# Substitutions in a nanobody designed against hemolysin

The target was hemolysin from Erwiniaceae, possibly a single domain of it.

Target sequence: MDKVYYLNKLRNCPSTDILDIVTSYMRKKLPGDDLSSFEGAYDHRKAELIMNETYSEVPSEVWRLVC

Starting nanobody, numbered sequentially along the chain: EVQLVESGGGLVQPGGSLRLSCAASGRLSGLGVMAWYRQAPGKGRELVAGILSDGFIFRADSVKGRFTISRDNAKNTLYLQMNSLRPEDTAVYYCVAKLRYYSGGGYPRLDYDDYWGQGTLVTVSS

The predicted pose of the binder on its target:
């Protein structure tokens, strides 16, 4: 599955406490080939929650703020 | 408008069980998550367990193996079965529903409306 698939699932998570718990469960069953796409989706969704914004592509300056 | 009504709280001895219910009224269009939070005296609210709109269940580590969450979609009711209760589980338990919606005109922004119940007290004491 690609990043967009996982990002759409993770957009059900309205807060970082829910996001972190949900992703901890998903990682246990994650196909190895999906790891890069999944972690990209997690990072993207976490940036959205921290910034309280919705992005199609997370801006470079946002990555520096949320790292 | 969504309203949430919790029930099932009470006084129970350690090792006992309680079943909490949260009945939602109104339309749950755009539901992202329904969850239980709890707040012990003098502490902040903490996540206990929840169900995403696609049915994905999650629980905090502190309640794994002891609490079971379920949802009856036909009745818009969320349940929390609490077994092997401990004194540290003493708290007011809040039901929450977080509904997703898109705001903005030309490029929609994802936002959430939060609906909280009044809470139901659970006391675990010898």
């Amino acid at each position: 599955m690609d990043k967009v698939y996982y990002l759409n699932k993770l957009r059900n998570c309205p807060s970082t406490d829910i996001l972190d718990i949900v992703t901890s469960y998903m990682r246990k069953k994650l196909p190895g080939d999906d790891l890069s796409s999944f972690e990209g989706a997690y990072d993207h969704r976490k940036a959205e929650l921290i910034m309280n914004e919705t992005y199609s592509e997370v801006p470079s300056e946002v990555w520096r703020l949320v790292c | 408008e969504v309203q949430l009504v919790e029930s099932g709280g009470g006084l129970v001895q350690p090792g006992g069980s309680l079943r909490l219910s949260c009945a939602a009224s109104g339309r749950l269009s755009g539901l992202g998550v329904m969850a239980w939070y709890r707040q012990a005296p003098g502490k902040g609210r903490e996540l206990v367990a929840g169900i995403l709109s696609d049915g994905f269940i999650f629980r905090a580590d502190s309640v794994k193996g002891r609490f079971t969450i379920s949802r009856d979609n036909a009745k818009n009711t969320l349940y929390l079965q609490m077994n092997s209760l401990r004194p540290e589980d003493t708290a007011v338990y809040y039901c929450v529903a977080k509904l997703r919606y898109y705001s903005g005109g030309g490029y929609p922004r994802l936002d959430y409306d939060d609906y909280w119940g009044q809470g139901t007290l659970v006391t675990v004491s010898s």

All structures and outcomes described here were predicted by computation, and none was measured in an experiment.

## Round 1: L52Y + R109H

The predicted grip of the L52Y + R109H variant on the target loosened. In the starting design, CDR2 residue L52 lay against target N12, C13 and V22, while CDR3 residue R109 made no lasting contact. The variant could not be placed reliably. Tyrosine may have been too bulky for the leucine site, although the paired change left the cause open.

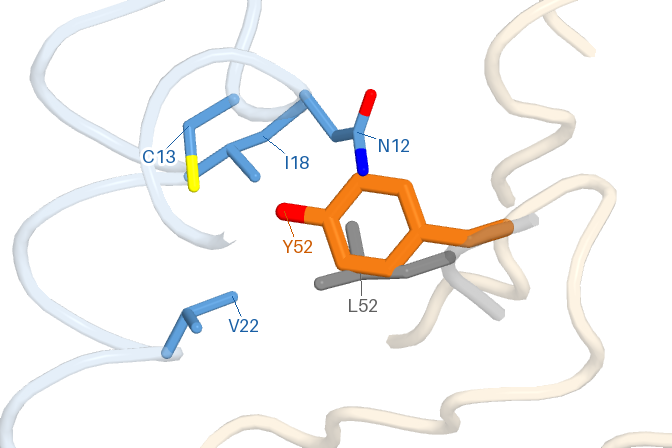
L52Y, with the old side chain in gray, the new one in orange, and target N12, C13, I18 and V22 in blue. Only one of the repeated predictions is pictured each time, with dashes for its possible hydrogen bonds; the text follows the consensus of the predictions, so the two can differ.

## Round 2: G32A

With G32A in place, predicted binding rose. Glycine in CDR1 had only grazed target N12, whereas alanine packed against it, and binder K98 gained contact with target I18. The added methyl group probably filled a small gap, and may also have steadied the loop. This variant became the best design so far.

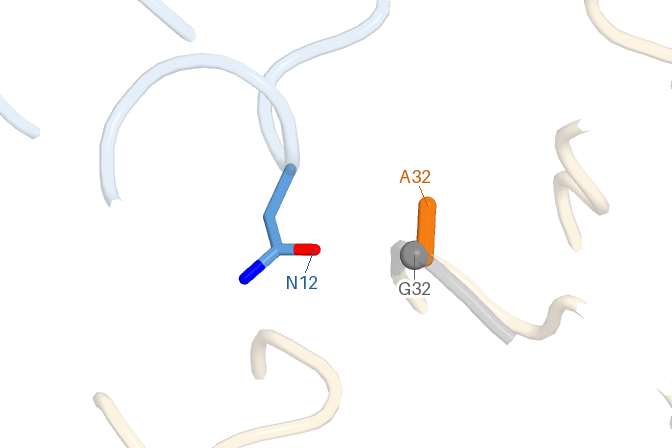
G32A beside target N12.

## Round 3: R100E

The predicted consequence of R100E was greatly weakened binding. R100 in CDR3 had formed a hydrogen bond with target N12, and the glutamate variant had no dependable placement. Glutamate is shorter, oppositely charged and normally unable to donate a hydrogen bond, so it probably could not take over the role of arginine.

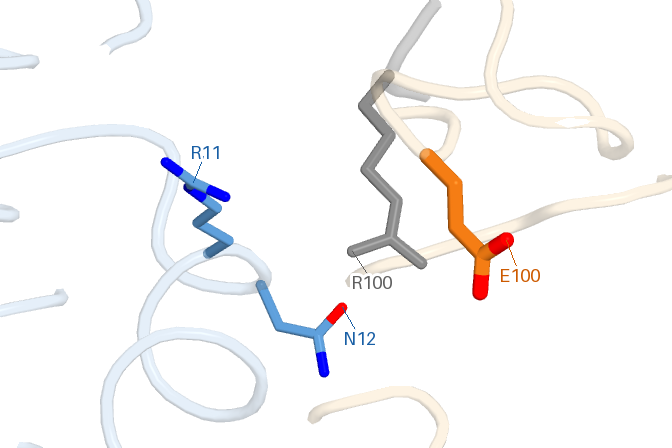
R100E overlaid on the earlier design's pose, near target R11 and N12.

## Round 4: S53D + F56P

Engineering in S53D + F56P made the nanobody a looser predicted partner. S53 had formed a hydrogen bond with target N12, which aspartate scarcely reached. The F56 ring had covered target V22, Y25 and M26, but proline kept no stable contact. Binder V33, Y37 and L47 also lost their respective contacts with target I18, D17 and I21. Uncovering a hydrophobic helix face was plausibly costly, though either substitution could have contributed.

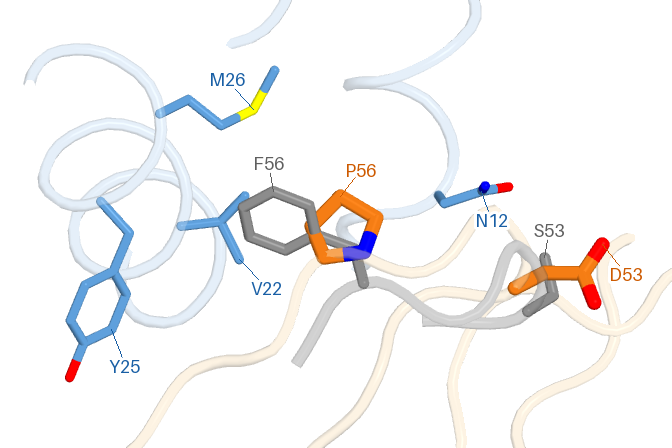
S53D + F56P with target N12, V22, Y25 and M26.

## Round 5: F56I + L110Q

The modelled grip of the F56I + L110Q variant loosened sharply. F56 had rested on target V22, Y25 and M26, while L110 packed against target R11 and bonded through its backbone to target T54. No trustworthy arrangement emerged for the variant. Both substitutions reduced nonpolar surface, a possible reason for the loss.

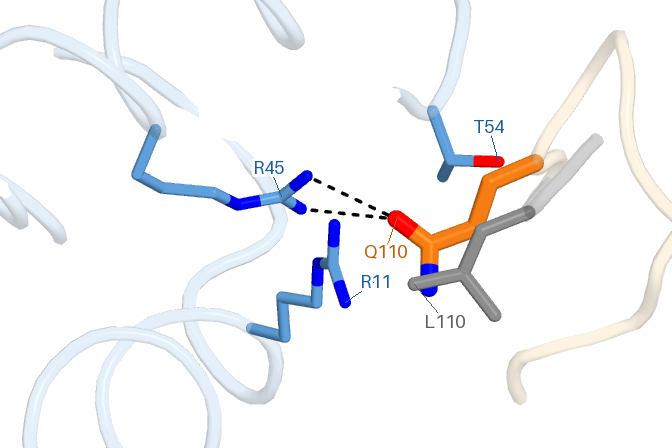
L110Q among target R11, R45 and T54.

## Round 6: L52R + S53D

With L52R + S53D in place, predicted binding fell steeply. The variant's position was uncertain, so nothing could be said of what replaced the L52 packing on target N12, C13 and V22, or the S53 hydrogen bond to N12. Charged groups are costly to bury, and this largely uncharged patch may have offered little compensation.

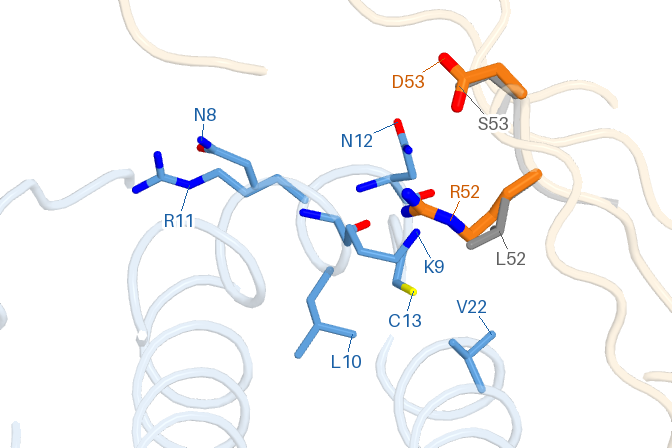
L52R + S53D overlaid on the earlier design's pose, with target N8 through C13 and V22.

## Round 7: L52Y + R59Y

The computed consequence of L52Y + R59Y was much weaker binding. L52 had sat against target N12, C13 and V22, whereas R59 only brushed target I21 and Y25. As in round 1, no reliable complex emerged. The shared L52Y substitution was therefore the natural suspect, although it was never tested alone.

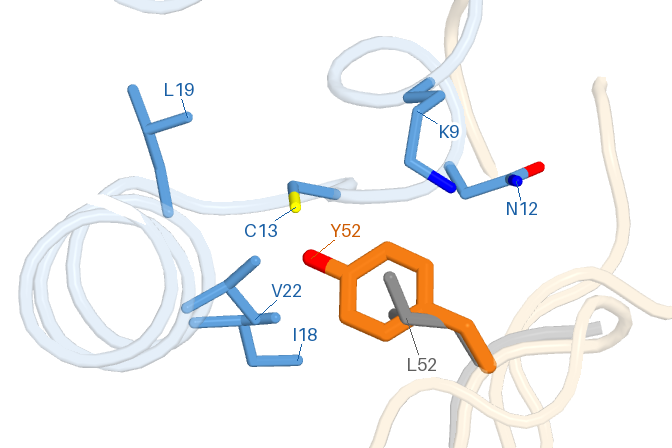
L52Y overlaid on the earlier design's pose, with target residues including N12, C13, I18 and V22.

## Round 8: F56W + D111H

Once F56W + D111H was introduced, the target was predicted to find the nanobody a far looser partner. D111 had made only glancing contact with target N52, while F56 was seated on target V22, Y25 and M26. The new contacts could not be established. Tryptophan may have been too large for that seat, but an effect of histidine could not be excluded.

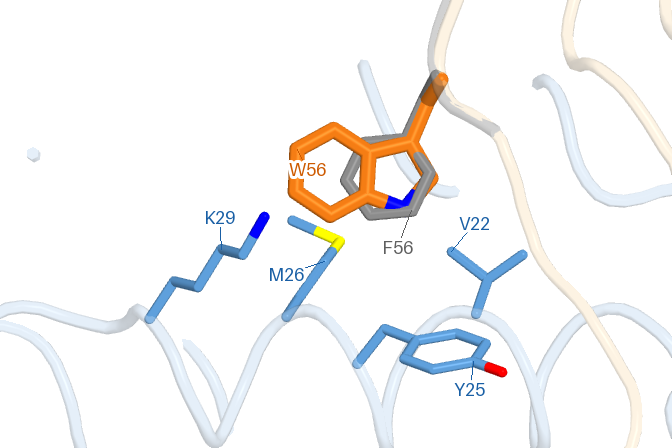
F56W with target V22, Y25, M26 and K29.

## Round 9: V33Y + K98V

The predicted grip of the V33Y + K98V variant tightened greatly. V33 and K98 had both packed against target P14 and I18. Afterwards Y33 kept only P14, which V98 touched lightly. New hydrogen bonds joined binder R100 and Y112 to the backbone of target R11 and C13, respectively, and the binder P108 backbone to target T54. Meanwhile, binder Y37, L47 and L52 lost their respective contacts with target D17, I18 and N12.

Removing a long, charged side chain from a nonpolar patch may have let CDR3 settle better, though this round did not separate the substitutions. Both joined G32A in the best design so far.

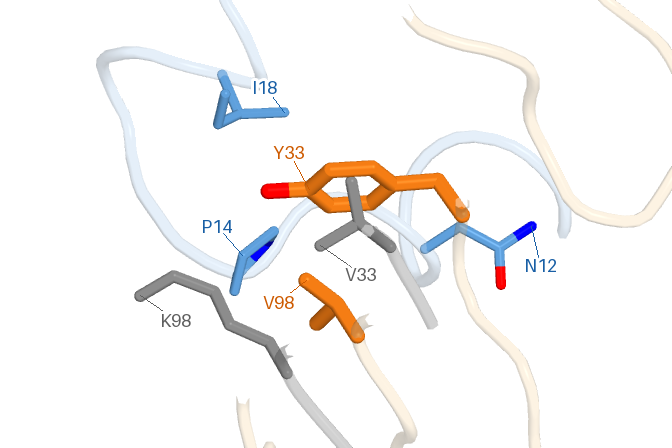
V33Y + K98V near target N12, P14 and I18.

## Round 10: Y33V + P108T

With Y33V + P108T in place, predicted binding rose. The restored valine packed against target P14, as tyrosine had. T108 only skimmed target T54, giving up the backbone hydrogen bonding of P108, and the bonds gained by R100 and Y112 in round 9 also disappeared. In exchange, framework Y37 regained its hydrogen bond to target D17, and framework L47 packed against target D17 and I18.

Better framework seating may have outweighed the losses, and tyrosine at position 33 was evidently dispensable. The best design so far now carried G32A + K98V + P108T.

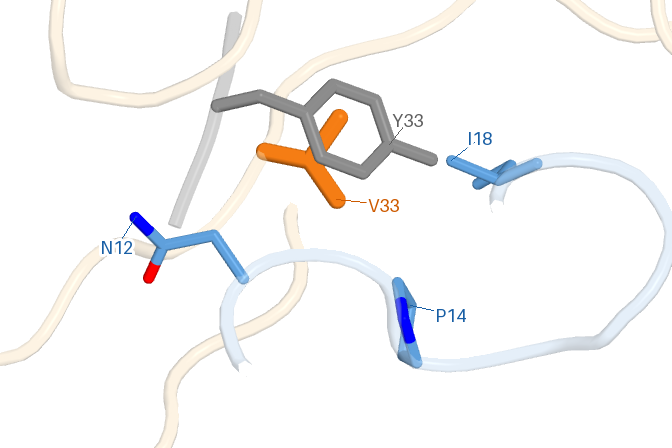
Y33V near target N12, P14 and I18.

## Round 11: L52Q + D111S

The predicted consequence of L52Q + D111S was severely weakened binding. Leucine had packed against target N12 and V22, but glutamine merely grazed these and C13. Neither residue at position 111 held a contact. Binder A32 and S53 lost their interactions with target N12, and binder D54 its salt bridge to target K9, although R100 gained a bond to the target R11 backbone. The polar glutamine may have unsettled its neighbours.

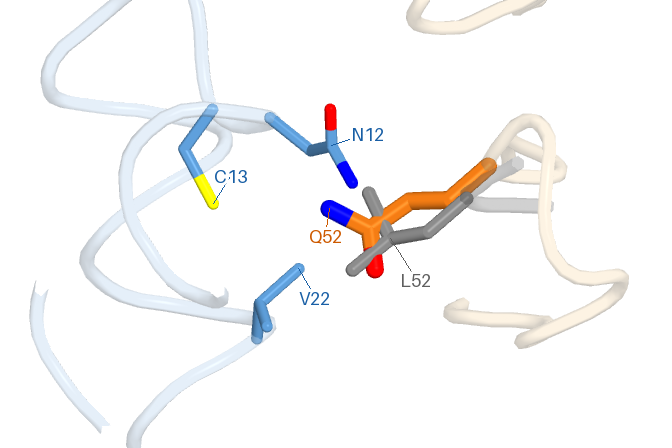
L52Q beside target N12, C13 and V22.

## Round 12: L52Q + I57P

Building in L52Q + I57P gave the target a looser predicted partner. This time glutamine retained the packing on target V22 and formed a hydrogen bond with the target N12 backbone, while proline lost the faint contact of I57 with target Y25. The new bond may not have repaid the loss of leucine, or proline may have strained CDR2.

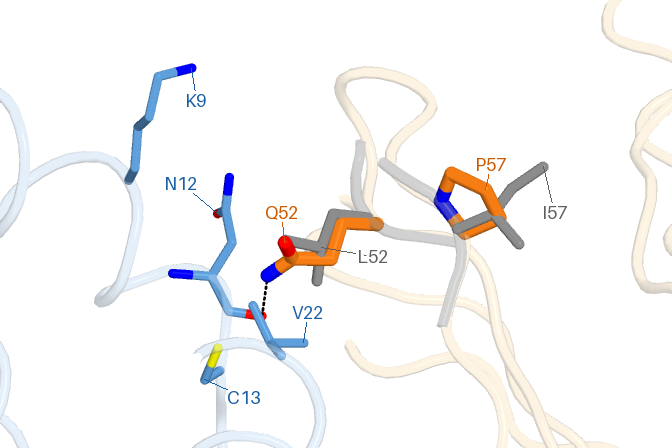
L52Q + I57P with target K9, N12, C13 and V22.

## Round 13: R100L

The computed grip of the R100L variant loosened drastically. Leucine lay against target N12 but could not reproduce the arginine hydrogen bond, and the nanobody adopted a different pose. Together with round 3, this suggested that the position needed a long hydrogen-bond donor, perhaps with a positive charge.

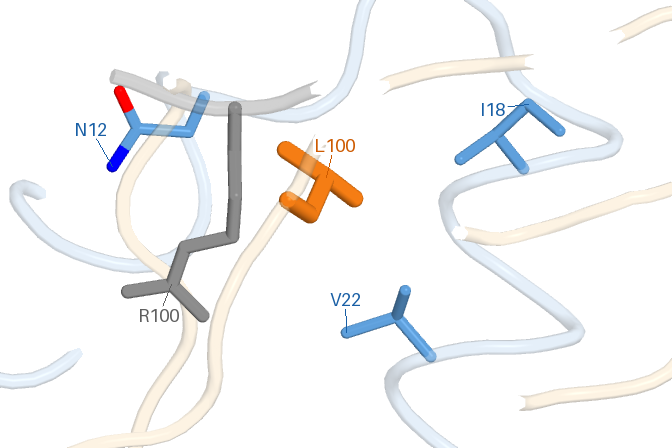
R100L with target N12, I18 and V22, the earlier binder overlaid on the new pose.

## Round 14: R59L + Y112V

With R59L + Y112V in place, predicted binding fell a long way. Position 59 kept its hydrogen bond to target Y25, made through the binder backbone. Y112, however, had packed against target P14 and formed hydrogen bonds with target R45 and the R11 backbone, and valine kept only a slight touch on P14. Binder R109 also lost a bond to target N52, while V33 gained contact with target I18. Loss of the tyrosine seemed the likelier cause.

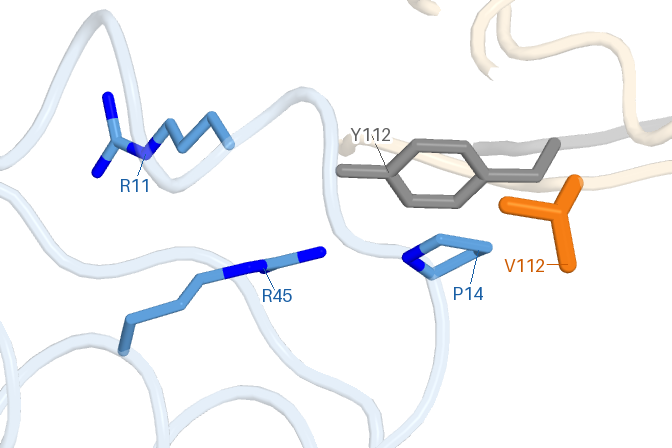
Y112V among target R11, P14 and R45.

## Round 15: A32T + V98M

The modelled consequence of A32T + V98M was far weaker binding. Threonine replaced alanine's packing with hydrogen bonds to target N12, while binder S53 lost its own bond there. Methionine reached target I18 as well as P14, where valine had rested. Binder V33 also gained I18, and R100 bonded to the target R11 backbone. These added contacts did not explain the decline.

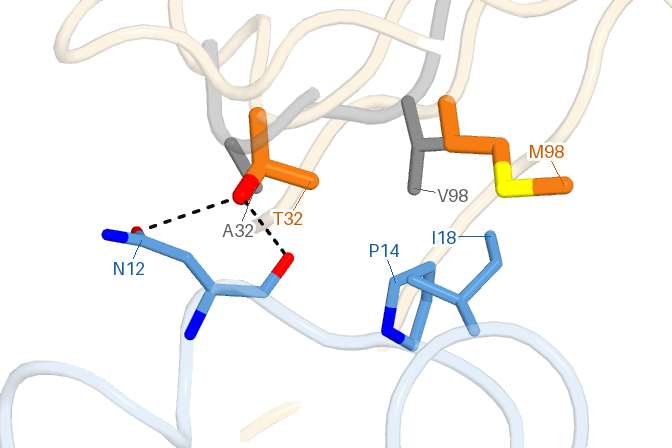
A32T + V98M near target N12, P14 and I18.

## Round 16: V98M

Engineered in alone, V98M made the nanobody a much looser predicted partner. Methionine again extended the contact from target P14 to I18, while binder L47 lost its packing on target D17 and binder R109 a bond to target N52. V98M could thus account for round 15 without A32T. Like the original lysine, its long side chain may have hindered seating elsewhere.

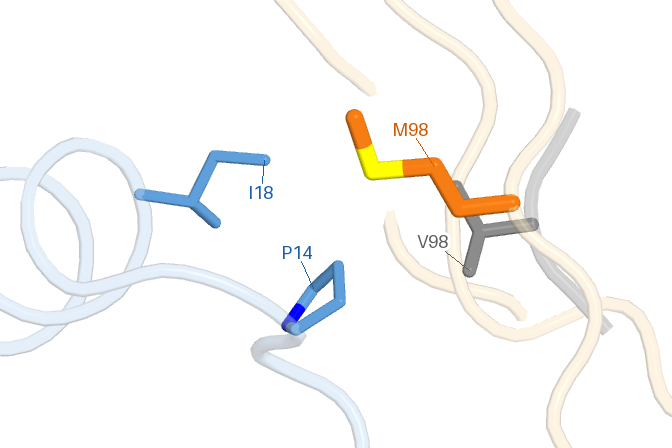
V98M beside target P14 and I18.

## The resulting design and the target's preferences

The best design overall came from round 10 and carried G32A + K98V + P108T. It had a confidently modelled interface and was predicted to bind far better than the start.

Final sequence: EVQLVESGGGLVQPGGSLRLSCAASGRLSGLAVMAWYRQAPGKGRELVAGILSDGFIFRADSVKGRFTISRDNAKNTLYLQMNSLRPEDTAVYYCVAVLRYYSGGGYTRLDYDDYWGQGTLVTVSS

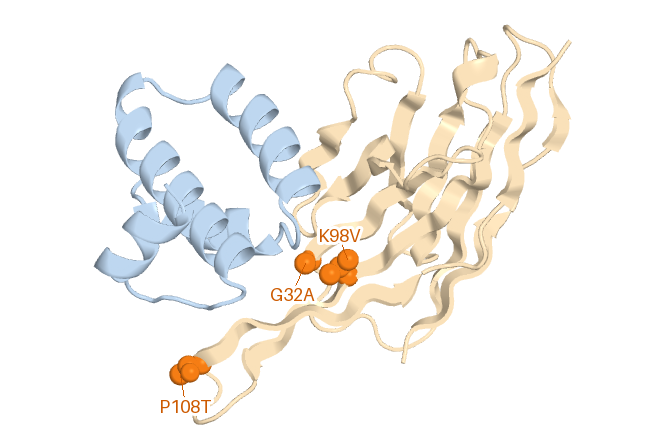
The whole final complex, with the target in pale blue, the binder in pale orange and side chains differing from the start as orange spheres.

The predictions favored compact nonpolar side chains near target N12 and P14: alanine at binder position 32 and valine at 98. They also favored arginine at 100, hydrogen-bonded to N12. Single substitutions supported each of these preferences.

Paired substitutions pointed less directly to leucine at binder position 52, serine at 53, phenylalanine at 56 and tyrosine at 112. In the final model, binder L47, L52, F56 and F58 covered the hydrophobic face of the target helix from I18 to M26. Polar contacts surrounded them, with binder Y37 meeting target D17, D54 meeting target K9, R109 meeting target N52 and E53, and Y112 meeting target R11 and R45.

The predictions argued against methionine at binder position 98 and glutamate or leucine at 100. With less certainty, they also disfavored bulky or polar replacements for L52, aspartate at 53, and replacing the rings of F56 or Y112. Overall, they favored side chains sized to fit their sites over longer ones that reached more of the target.